# A minibinder against a Nocardia ESX-1 secretion-associated protein

The target, an ESX-1 secretion-associated protein from Nocardia (possibly one domain of it): MSLPTQQEIFTNALRHLDLARAALAESRDWLASDWAGVETGLSLPREVGEQRTRVRTAISAAKNEVDDARHALHEALRHYAPPEHGRVLEDPRAEIADDRGTR

The 70-residue starting binder: MFLDKLYRFGKKFQRIYLKATKELAKISSSKDFEPFSKALKKIKKAAAKFLKEFKKLLKSLKKAFRRRSA

Structure prediction before any mutation:
């Protein structure tokens, strides 16, 4: 009961990536919500608006890199720990259980 | 106040980013993920760049606010 299995390591990695992805998404939502309130109450210089756009672009780029890593880990899970109970399962059911919006 | 809102936003965002960085460090410390070190490095780099740009935004706002108060 001391050493984590390879399956546990990969599952933990996917969970950590999901947490990082969620944090990036929350930051983007917070920035958009607070920015609207600031814009209505105060006129800001154009440079500030441009910098805000650059911050949004950086968030999107980071989310794309997280998605790349999630795909790589999913591939590694297929190689290192095949499902014994359902070897014909191709569905990523055991991956992050909160993936309900993806079609 | 306007500056108070920006400080609260900055603190909240920094806290979320620190959480993400700690999680990513746990992944990168495992030898089993060495083949994915490129992807993890890119994630860390992109997140750090975002934080750097956010700091620039805060600095620009502080400068603009000082000019108007003069």
């Amino acid at each position: 009961m001391s050493l984590p299995t390879q399956q546990e390591i990969f599952t933990n990695a996917l969970r950590h990536l999901d947490l990082a992805r969620a944090a990036l998404a929350e930051s983007r939502d917070w920035l958009a919500s607070d920015w609207a309130g600031v814009e209505t109450g105060l006129s800001l210089p154009r440079e500030v608006g441009e910098q805000r756009t650059r911050v949004r672009t950086a968030i999107s780029a980071a989310k794309n890199e997280v998605d790349d890593a999630r795909h790589a880990l999913h591939e590694a899970l297929r190689h290192y720990a095949p499902p014994e109970h359902g070897r014909v399962l191709e569905d990523p059911r055991a991956e992050i259980a909160d993936d309900r919006g993806t079609r | 106040m306007f500056l108070d809102k920006l400080y609260r936003f900055g603190k909240k965002f920094q806290r979320i980013y620190l959480k993400a960085t700690k999680e990513l460090a746990k992944i990168s410390s495992s030898k089993d993920f060495e083949p994915f070190s490129k992807a993890l490095k890119k994630i860390k780099k992109a997140a750090a760049k975002f934080l750097k740009e956010f700091k620039k935004l805060l600095k620009s706002l502080k400068k603009a606010f000082r000019r108007r108060s003069a």

The site is mostly helical. Its middle combines small target alanines (A13, A20, A58, A62) with larger nonpolar residues (L17, L24, I59, V66). Target F10 lies toward one end and W30 and W35 toward the other, with polar E26, Q51 and E65 along the way.

Every structure and outcome here reflects a computed view of the interface, not a laboratory measurement. Each step makes substitutions in the template, meaning the best binder so far.

## The first binder helix and the middle of the site

Step 1 makes I16L in the binder's first helix. The starting design has no reliable placement on the target, so I16 has no contacts to assign. With this substitution, binding is predicted to improve greatly, and the variant becomes the template. L16 rests against target L19 and A20. Leucine branches farther from the backbone than isoleucine, which probably suits both the helix and this surface.

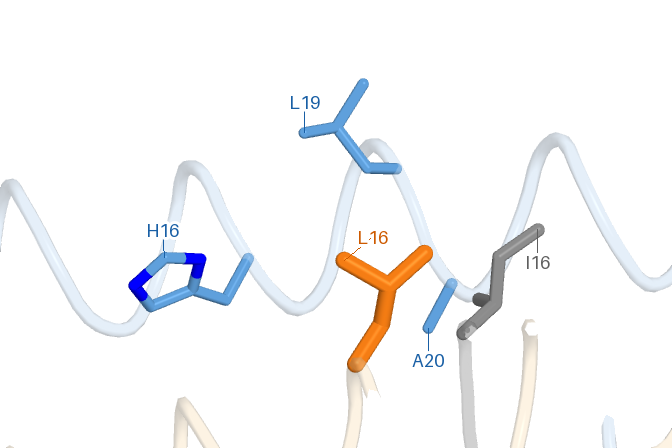
I16L near target H16, L19 and A20, with the old side chain gray, the new one orange and target residues blue. The close-ups each come from a single predicted structure, whose polar contacts are dashed; the text counts only contacts that most of the models share.

Step 2 tries L6Y+F13H. Binder L6 touches target S27, while F13 covers target A20, L24, A62 and V66. Relative to the template, the pair is predicted to strongly disfavor complex formation. Y6 reaches target W30 and W35, and H13 hydrogen-bonds to target S27, leaving its nonpolar patch. Abandoning that patch is a plausible cost, though the two effects are not separated.

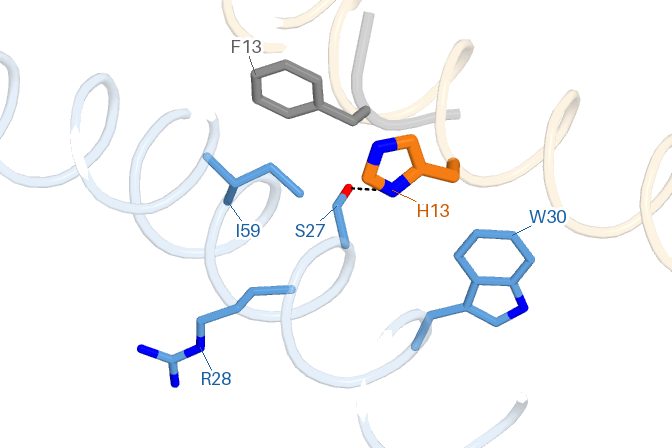
F13H with target S27, R28, W30 and I59.

Step 3 is F13L+F50L, pairing the same central phenylalanine with second-helix F50, which contacts target L24, V55 and I59. The predicted change in binding is a large decrease. L13 keeps target A20 and L24 but loses A62 and V66, while L50 meets target A58 and I59. Leucine may be too short to span the patch at position 13, although either substitution could contribute.

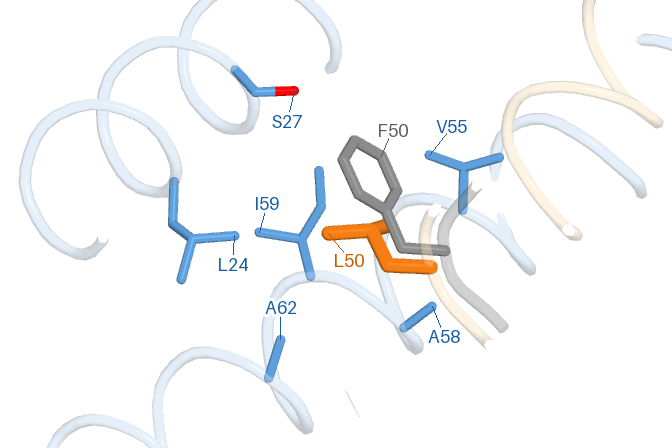
F50L among target L24, V55, A58 and I59.

Step 4 tries L16I+F65K. Binder L16 lies on target L19 and A20, and F65 has no steady partner. If both are introduced, binding is expected to weaken greatly. The binder no longer docks reliably. Restored isoleucine is the likely cause, given step 1, but K65 may add to it.

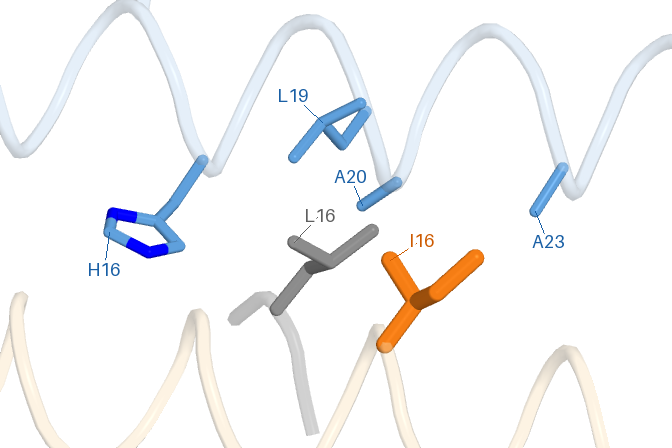
L16I beside target H16, L19, A20 and A23.

Step 5 makes A20V, where the binder's alanine sits against target A13 and L17. Compared with the template, the modelled complex is much less favorable. V20 contacts target A20 instead, and binder F13 loses its contact with that residue. This suggests that valine fits the original spot poorly and displaces the helix.

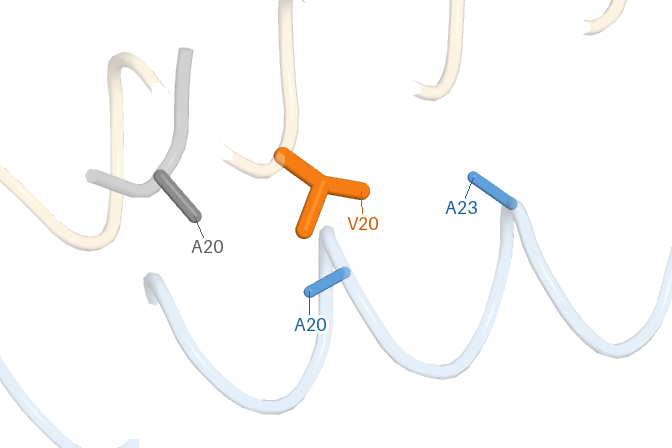
A20V with target A20 and A23.

## The second binder helix and the N-terminal region

Step 6 combines L3R+A46G. Binder L3 makes no lasting contact, and A46 touches target A62. Predicted binding falls sharply, and no dependable pose remains. Glycine removes the contacting methyl group and tends to loosen helices, which could explain this, though R3 is not ruled out.

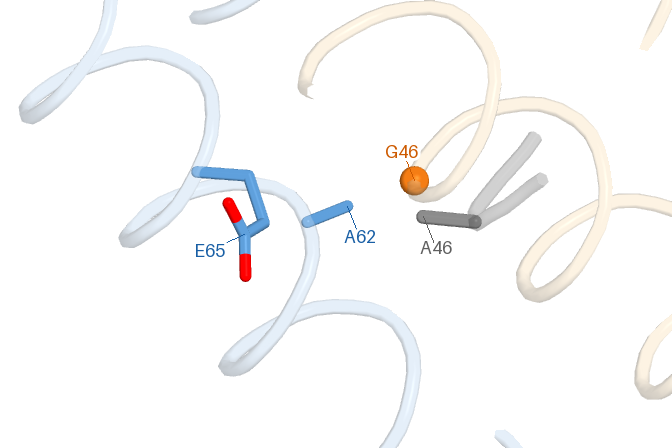
A46G opposite target A62 and E65.

Step 7 makes E53G. Binder E53 hydrogen-bonds to target Q51 and lies against target R54 and V55. With glycine here, binding is expected to be far weaker. The binder cannot be placed with confidence, perhaps because it loses both side-chain contacts and helix stiffness.

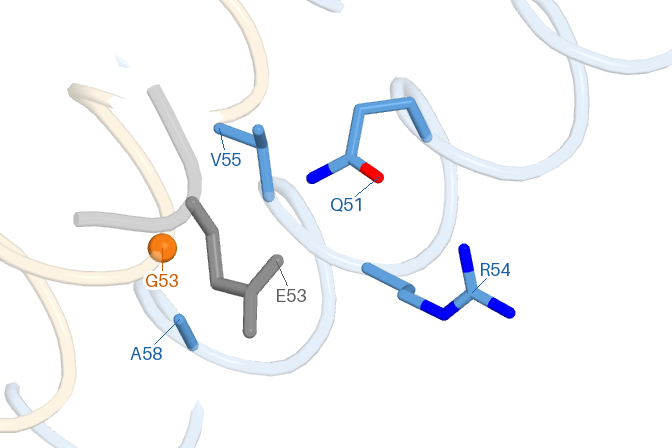
E53G near target Q51, R54, V55 and A58.

Step 8 tries L3A+L57R. Binder L3 has no steady partner, whereas L57 nestles against target Q51, R52 and V55. Relative to the template, the pair strongly disfavors the computed complex, leaving its geometry uncertain. Arginine beside target R52 may trade nonpolar packing for charge repulsion, although L3A is not tested alone.

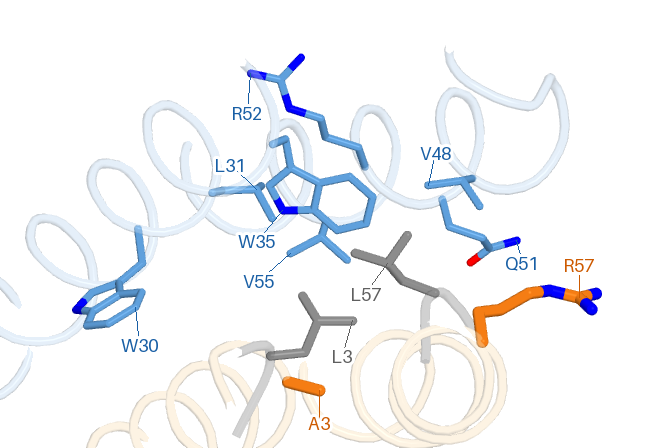
L3A+L57R with target W30, W35, Q51, R52 and V55.

Step 9 is L6I+K42M. Binder L6 meets target S27, and K42 lies along target E65. The predicted effect on binding is a steep drop, again without a trustworthy pose. Methionine removes a positive charge near a glutamate, and isoleucine suits helices less than leucine does. Either could matter.

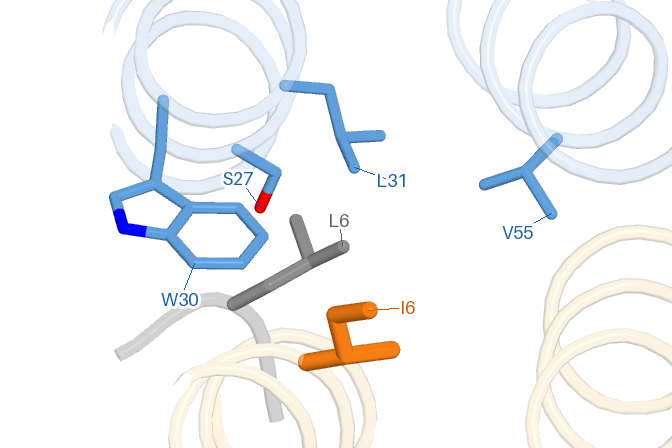
L6I near target S27, W30, L31 and V55.

## Around target F10 and A13

Step 10 makes F36L+L61F. Binder F36 contacts target F10, A72 and L73, while L61 touches target V48 at the opposite end. If these are introduced, predicted binding stays about the same, and the template is kept. L36 retains the same partners, and F61 turns to target E39. Position 36 appears to accept a nonpolar side chain without a ring.

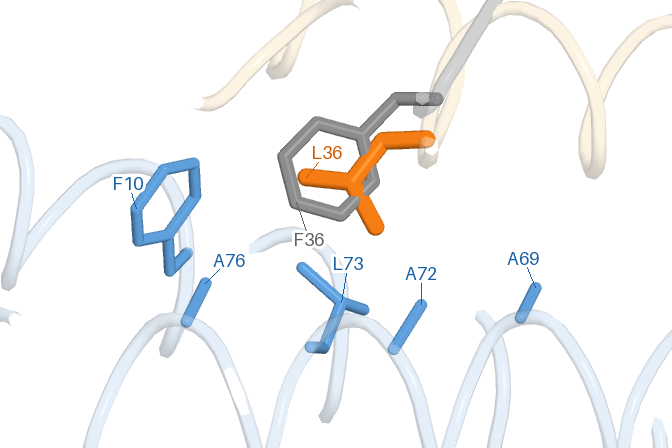
F36L among target F10, A69, A72, L73 and A76.

Step 11 tries A20T at the alanine facing target A13 and L17. Modelled complex formation is essentially unaffected, so the template keeps alanine. T20 holds both contacts, and binder E23 gains a hydrogen bond to target N12. Threonine and valine have similar shapes, so branching alone cannot explain step 5. A hydroxyl may simply fit where a methyl does not.

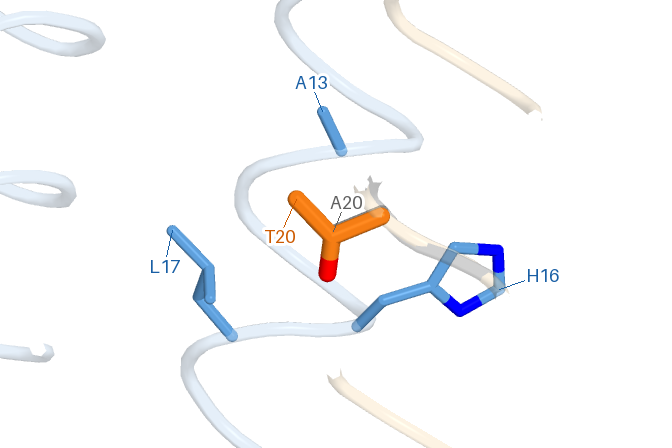
A20T beside target A13, H16 and L17.

## Target W30 and the central nonpolar patch

Step 12 makes F9R. Binder F9 lies across target E26, S27 and W30. The computed change in binding is a large decrease. R9 forms a salt bridge with target E26 but loses S27 and W30, and binder K5 also leaves that tryptophan. The charge pair apparently cannot replace the ring's packing.

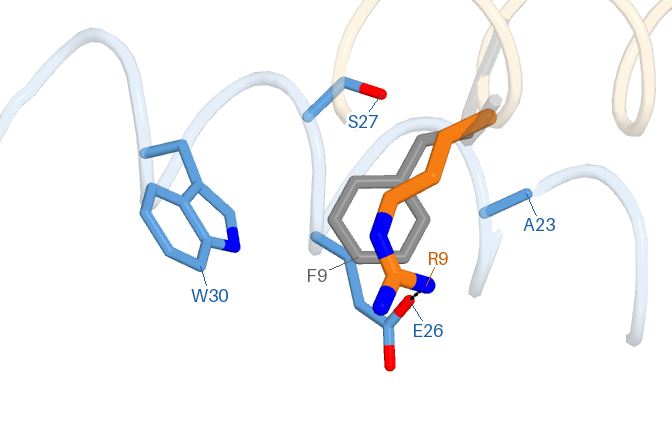
F9R with target A23, E26, S27 and W30.

Step 13 combines K42R+F50L. Binder K42 touches target E65, and F50 touches target L24, V55 and I59. With both substitutions, binding is predicted to improve, and this becomes the template. R42 stays on target E65, L50 settles on target A58 and I59, and binder F54 gains target V55, while binder L6 leaves target S27. Leucine may let the second helix seat better as arginine preserves the charge, but neither earns the credit alone. Since F50L is acceptable here, F13L becomes the likelier problem in step 3.

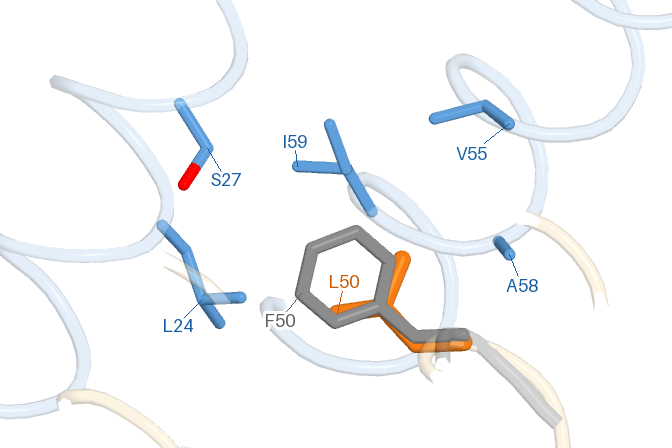
F50L with target L24, S27, V55, A58 and I59.

Step 14 tries F9Y on the ring contacting target E26, S27 and W30. Relative to the new template, it is predicted to disfavor the complex. Y9 hydrogen-bonds to target E26 and keeps S27, but loses W30. As with arginine, a polar interaction seems a poor exchange for the tryptophan contact.

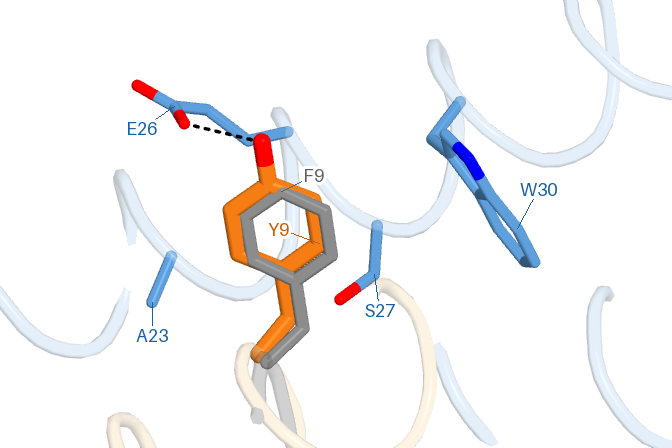
F9Y beside target A23, E26, S27 and W30.

Step 15 makes F13Y, on the patch of target A20, L24, A62 and V66. Predicted binding declines greatly. Y13 keeps all those partners, so the contacts alone do not explain the result. One possibility is that its hydroxyl is buried without a hydrogen-bond partner.

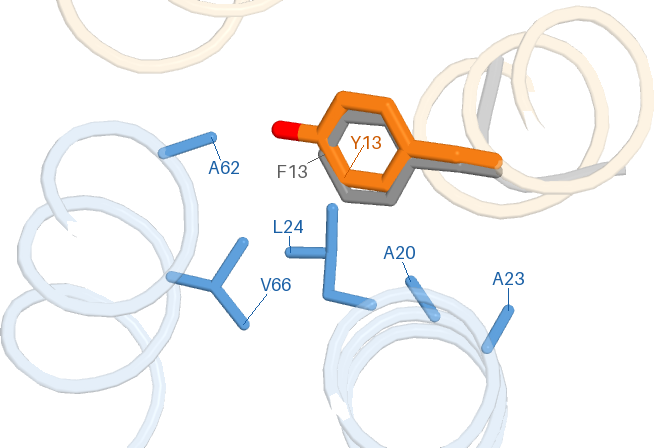
F13Y among target A20, L24, A62 and V66.

## The binder's N terminus and the region of target E65

Step 16 is F2L+K31T. Binder F2 rests on target W35 and V38, and K31 has no consistent contact. If the pair is introduced, binding is expected to weaken. The pose shifts: L2 meets target L42, T31 grazes target Q6 and F10, and binder F9 moves from target E26 and S27 to L31 and D34. The F2 ring may help keep the helix aligned, though its effect is not isolated.

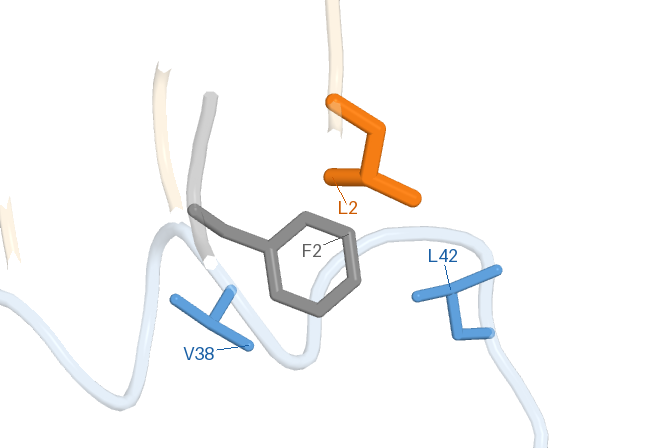
F2L near target V38 and L42.

Step 17 makes I43V, shortening a side chain that contacts target E65 and V66. Against the template, the modelled complex is less favorable. V43 keeps both partners, but contacts rearrange elsewhere, and binder D32 loses its hydrogen bond to target Q6. Valine probably fills the space less completely.

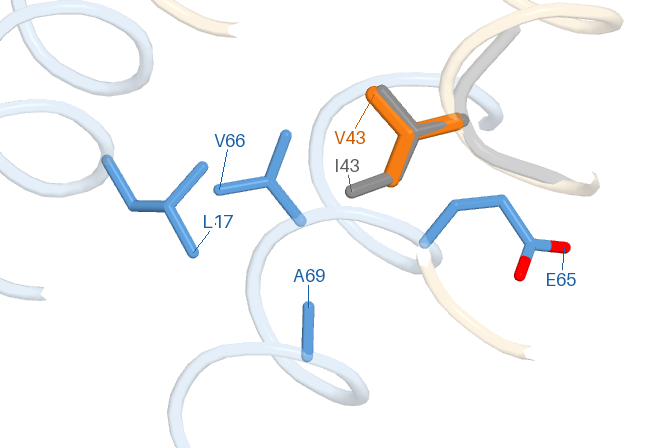
I43V with target L17, E65, V66 and A69.

Step 18 tries R42W, replacing the arginine along target E65. The predicted result is a large loss of binding, with no reliable placement. Tryptophan is bulky and uncharged. Together with the methionine variant in step 9, this suggests a preference for a flexible, positive side chain.

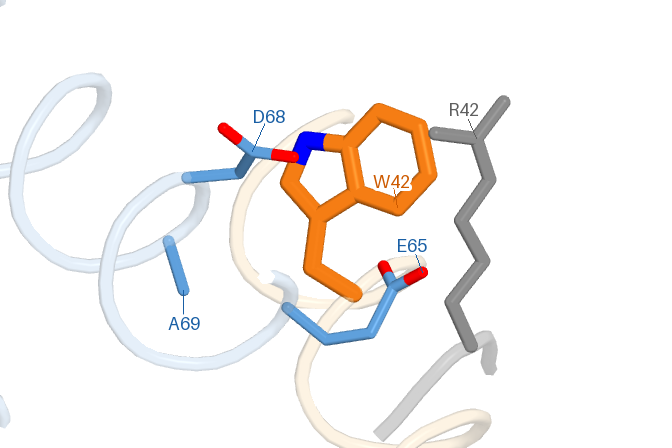
R42W near target E65, D68 and A69.

## The whole interface

The best design comes from step 13 and carries I16L+K42R+F50L. It is predicted to bind far better than the start, with a confidently modelled interface.

Its sequence: MFLDKLYRFGKKFQRLYLKATKELAKISSSKDFEPFSKALKRIKKAAAKLLKEFKKLLKSLKKAFRRRSA

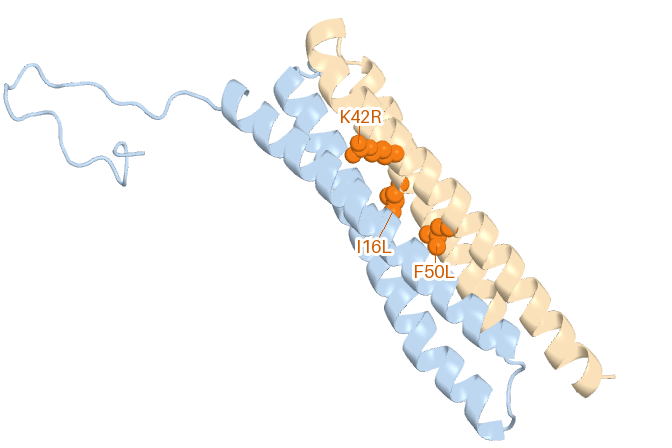
The final complex, with the target pale blue, the binder pale orange and the side chains changed by I16L+K42R+F50L as orange spheres.

The predictions favor two binder helices presenting a closely fitted, mostly nonpolar face. On the first, they favor phenylalanine at 9 against target W30, phenylalanine at 13 across target A20, L24, A62 and V66, and leucine at 16 against target L19 and A20. Binder position 20 takes alanine or threonine.

On the second helix, they favor a positive residue at 42 and isoleucine at 43, both beside target E65, and glutamate over glycine at 53. Paired substitutions give more tentative support to binder F2, A46, L50 and L57, and to either phenylalanine or leucine at 36.

The predictions argue against isoleucine at 16, valine at 20 or 43, tryptophan at 42, and glycine at the helical contact positions tested. They also disfavor polar groups at 9 and 13, even when these add a hydrogen bond or salt bridge.